Q: A tryptophan sits in a loop of this site, with arginines close by on either side. The target is a bacterial DUF488 family protein, and the binder is a 92-residue minibinder.

Target: MPESRIGLKRIYEPPDPSDGRRVLVDRLWPRGMTKAEAAVDEWAKDLAPSADLRRRYHGRPEDWEAFRALYRAELAGREGELDRLAALTREGPVTLLFASKNEARNNATVLKAVLEERLRGRGPAGA

Starting binder: QNPYLYIAENFTVEQWRELMKSLIEYEKKGELGNFKFGNLEFSSEEAKELFKFFFGGGENEEEQAEEFLEEMASSPEAFEEYREEMREYFSQ

How are edits to the binder judged?

A: Every structure and every effect on binding comes from computed models of the complex, not from measurement. Each design is compared with the working design, the best so far.

Q: What does Y89S do in helix 5?

A: Predicted affinity is lower, so Y89 stays. Its ring rests against target G32, whereas the short serine makes no steady contact. Binder contacts with target L28 and H58 also drop away.

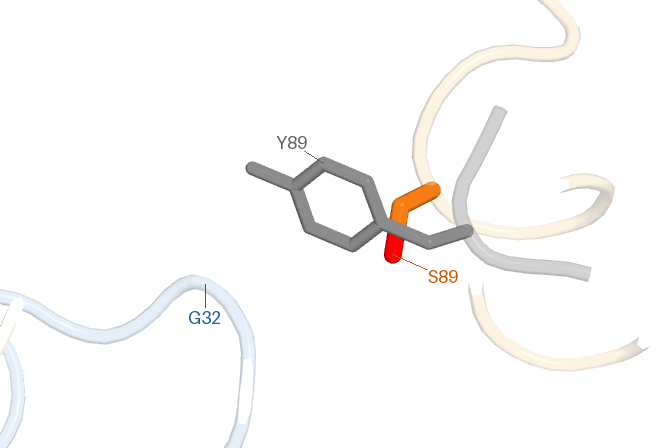
Y89S beside target G32, with the old side chain gray, the new one orange and target residues blue. Throughout, dashed lines are the polar contacts of just the one model drawn; the text counts only contacts that most of the models share.

Q: And F68M/E71D, in helix 4?

A: It outperforms the start in silico and becomes the working design. F68 lay against target R31, while M68 meets the hydrophobic target L28. The shorter D71 leaves L28 but keeps the salt bridge to target R54. Binder Q64 gains a hydrogen bond to the backbone of target W29, though some contacts with target K45 and H58 go. Neither edit can be credited alone.

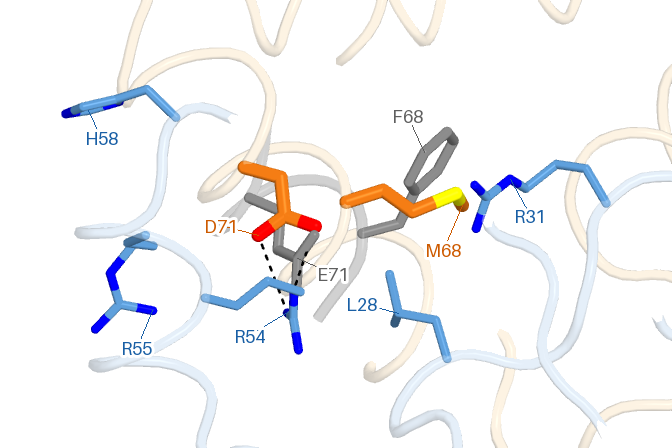
F68M/E71D with target L28, R31, R54, R55 and H58.

Q: What about D71Y/Y82W, in helices 4 and 5?

A: It is predicted to bind worse and is dropped. Y71 touches target R54 but cannot pair with its charge, while W82 lies against target R31 as the tyrosine did. The lost salt bridge is a plausible cause, though the edits are not separated.

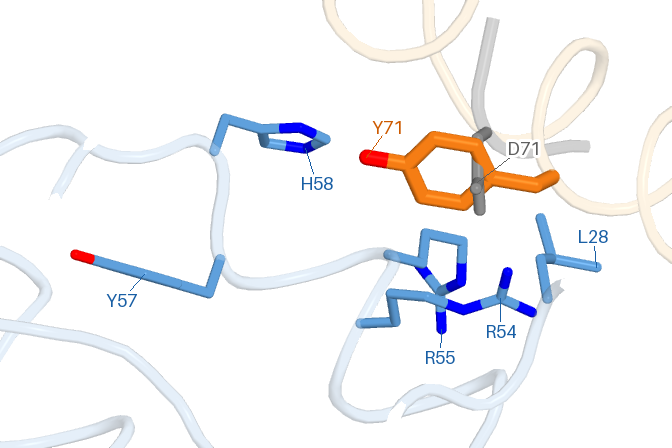
D71Y with target L28, R54, R55, Y57 and H58.

Q: How does E67Q fare in helix 4?

A: Predicted binding is essentially unchanged, and E67 stays. Glutamine gives up salt bridges to target R27 and R54, keeps touching L28 and hydrogen-bonds to target R55, which may compensate.

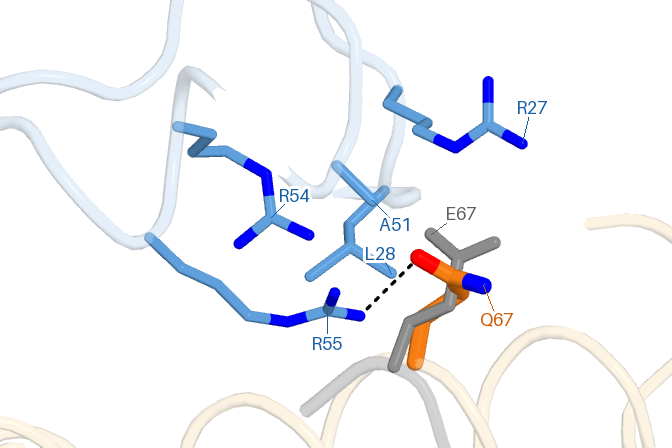
E67Q with target R27, L28, R54 and R55.

Q: What happens with K52P/D71P, in helices 3 and 4?

A: It scores far below the working design and is discarded. K52 had a backbone hydrogen bond to target G32 and a salt bridge to target E37, and D71 paired with target R54. The variant cannot be placed reliably on the target. Proline lacks a backbone NH and may disrupt either helix.

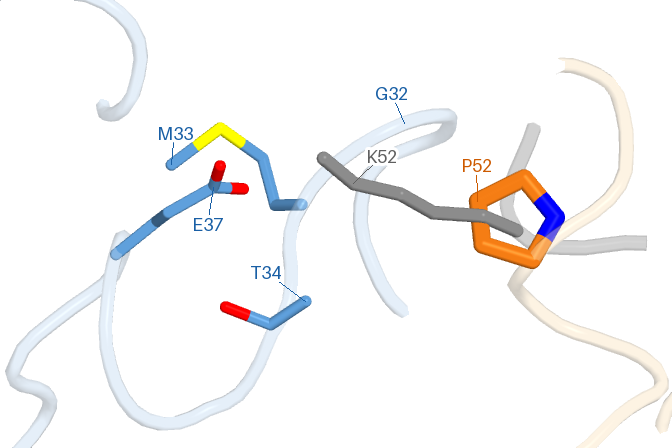
K52P, overlaid on the earlier design's pose, with target G32, M33, T34 and E37.

Q: And F53P/G58S, in helix 3 and the following loop?

A: Predicted affinity is much lower, so neither is kept. P53 retains the backbone hydrogen bond to target G32 but loses the ring's contact with target R31. S58 only grazes target W29, and binder G57 loses its backbone hydrogen bond to target M33. Either edit could be distorting this stretch.

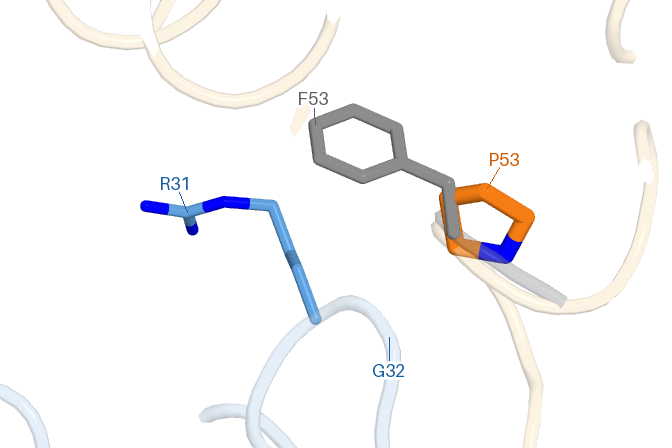
F53P with target R31 and G32.

Q: What does E85Y do in helix 5?

A: It underperforms in silico by a wide margin and is dropped. Glutamate both touches target R31 and forms a salt bridge with it. Tyrosine keeps only the touch, suggesting that the charge matters.

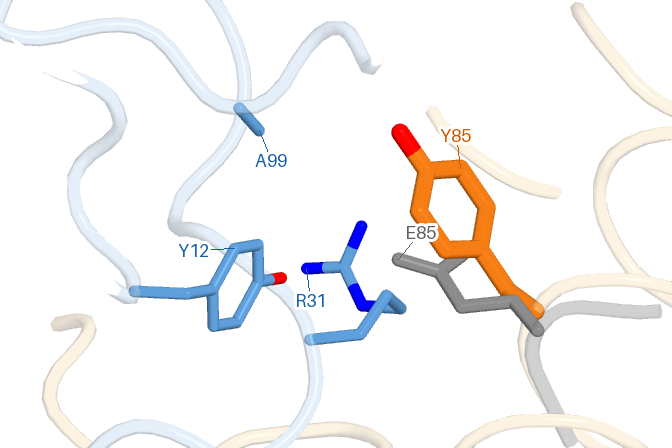
E85Y with target Y12, R31 and A99.

Q: And E85W at the same position?

A: Predicted binding is again greatly reduced, so E85 stays. Tryptophan reaches target Y12 as well as R31, but forms no salt bridge. Both results suggest that an aromatic ring cannot replace the acid here, whether through lost charge or added bulk.

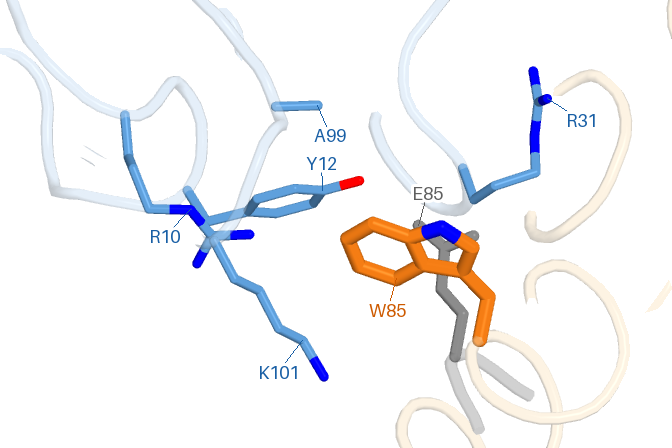
E85W with target R10, Y12, R31, A99 and K101.

Q: What about G58A, in the loop after helix 3?

A: It is predicted to bind better and becomes the working design. Glycine barely brushes target W29 and W43, and alanine only brushes W29, so local contacts do not explain the gain. Farther off, binder D71, A78 and E81 gain contacts with target H58, while binder E63 loses its salt bridge to target K45. Alanine may stiffen the loop and adjust how the helices sit.

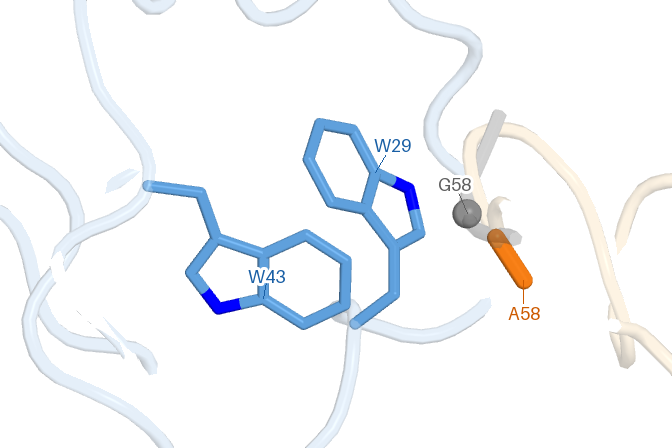
G58A with target W29 and W43.

Q: How does E70L fare in helix 4?

A: It scores about level with the working design and is not adopted. A salt bridge to target R55 gives way to leucine lying against that arginine, apparently an even trade.

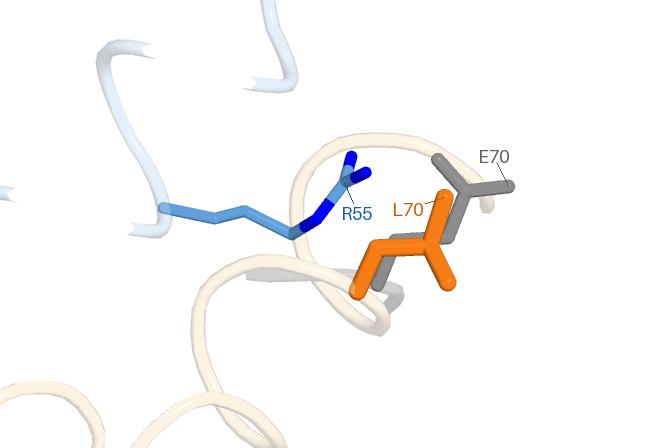
E70L with target R55.

Q: And Y6E, in helix 1?

A: Predicted affinity hardly moves, and Y6 stays. Neither side chain has a lasting contact with the target, which probably explains the indifference.

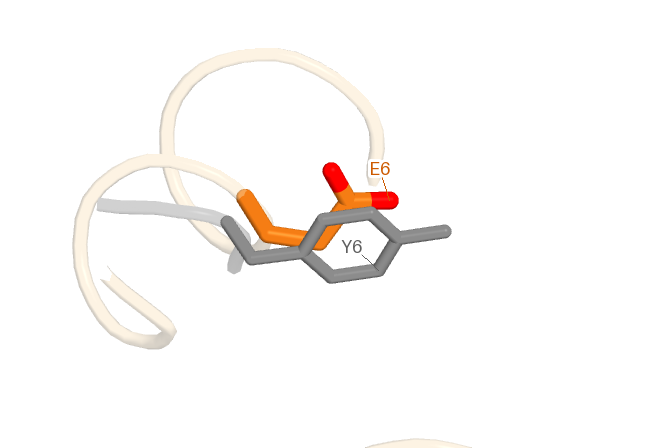
Y6E, with no target residue near enough to draw.

Q: What does E70Q do in helix 4?

A: Predicted binding is about the same, so E70 remains. Glutamine replaces the salt bridge to target R55 with a hydrogen bond and close contact. Together with the leucine result, this suggests that position 70 needs no charge.

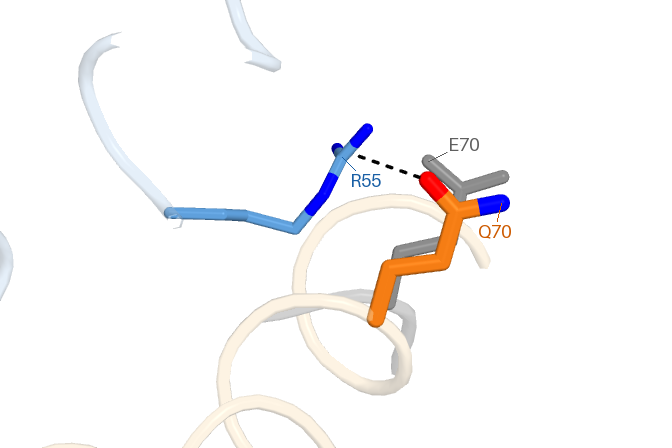
E70Q with target R55.

Q: What about M68Q, in the same helix?

A: It roughly matches the working design in silico, and M68 stays. Glutamine still meets target L28 and adds a hydrogen bond to target R31. However, binder D71 and E81 lose their hold on target H58, so gains and losses may cancel.

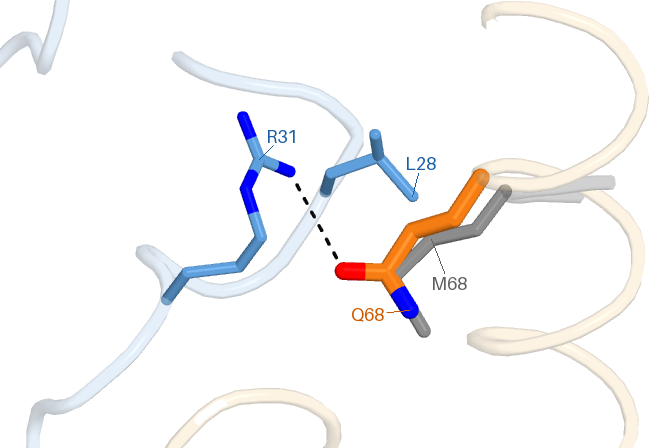
M68Q with target L28 and R31.

Q: And Y4F/E59S, in helix 1 and the loop after helix 3?

A: It is predicted to bind about equally well and is not carried forward. Position 4 has no steady target contact either way. E59 only skims target K35 and W43, and serine skims W43, so little seems to be at stake.

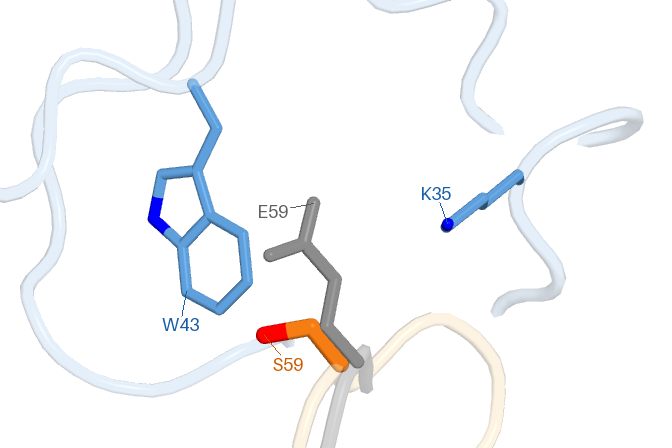
E59S with target K35 and W43.

Q: How does F53Y fare in helix 3?

A: Predicted affinity is similar, and F53 stays. Both rings lie against target R31, and both backbones hydrogen-bond to target G32. The added hydroxyl appears to contribute little.

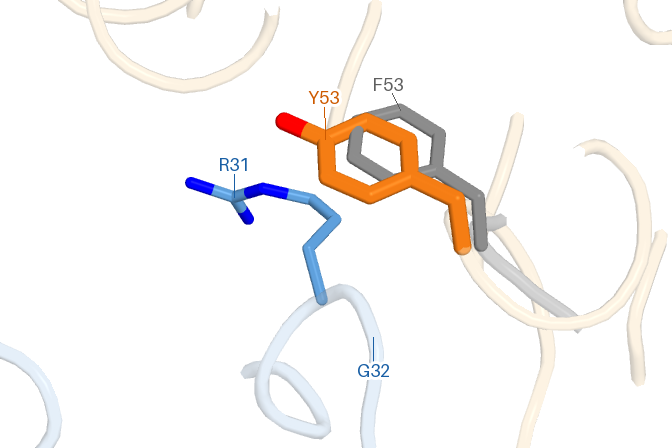
F53Y with target R31 and G32.

Q: What does E77Q do in helix 5?

A: It scores alongside the working design, which keeps E77. Glutamine settles against target G59, which glutamate barely reached, while binder E81 loses its packing against target H58, perhaps offsetting that.

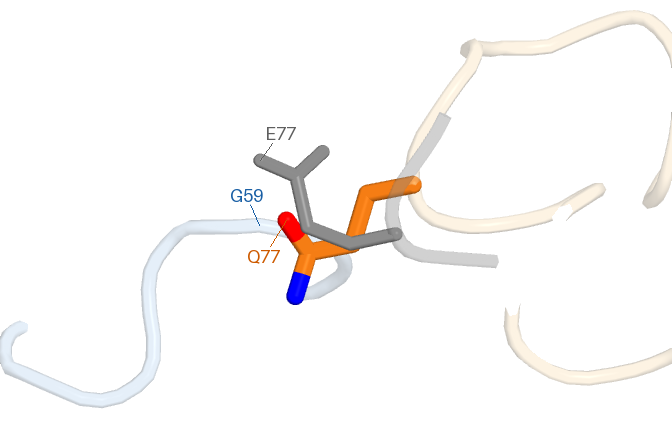
E77Q with target G59.

Q: Which design is best overall?

A: F68M/E71D/G58A, which is predicted to bind far better than the start and has a confidently modelled interface.

Its sequence: QNPYLYIAENFTVEQWRELMKSLIEYEKKGELGNFKFGNLEFSSEEAKELFKFFFGGAENEEEQAEEMLEDMASSPEAFEEYREEMREYFSQ

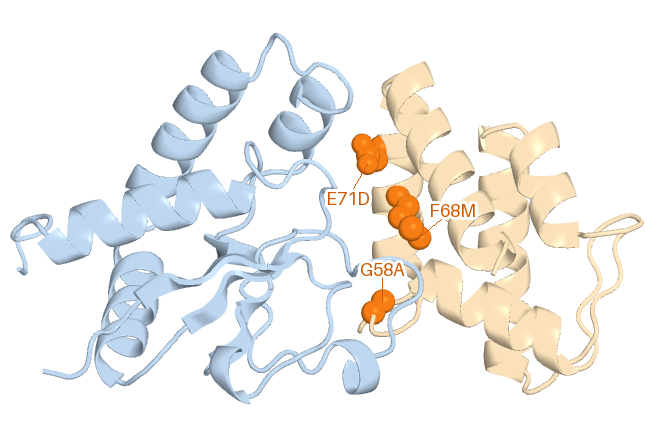
The final complex, with the target pale blue, the binder pale orange and the side chains of F68M/E71D/G58A as orange spheres.

Q: What does this target want from a binder?

A: The predictions favor acids facing its basic residues, most clearly binder E85 against target R31 and probably D71 against target R54. Binder E88 also pairs with target K101, though no edit tests it. Not every salt bridge is needed, since binder positions 67 and 70 each tolerate a neutral side chain.

Along the target's tryptophan loop, the favored design uses the backbones of binder F53 and G57 to hydrogen-bond to target G32 and M33, and binder Q64 to reach the backbone of W29. On the binder, the predictions favor phenylalanine or tyrosine at 53, alanine over glycine at 58, methionine or glutamine at 68 against target L28, and tyrosine over serine at 89 against target G32. Binder D71, A78 and E81 gather around target H58.

They disfavor aromatic rings in place of binder E85 and, on the evidence of paired edits only, tyrosine at 71 with tryptophan at 82, and prolines in the interface helices.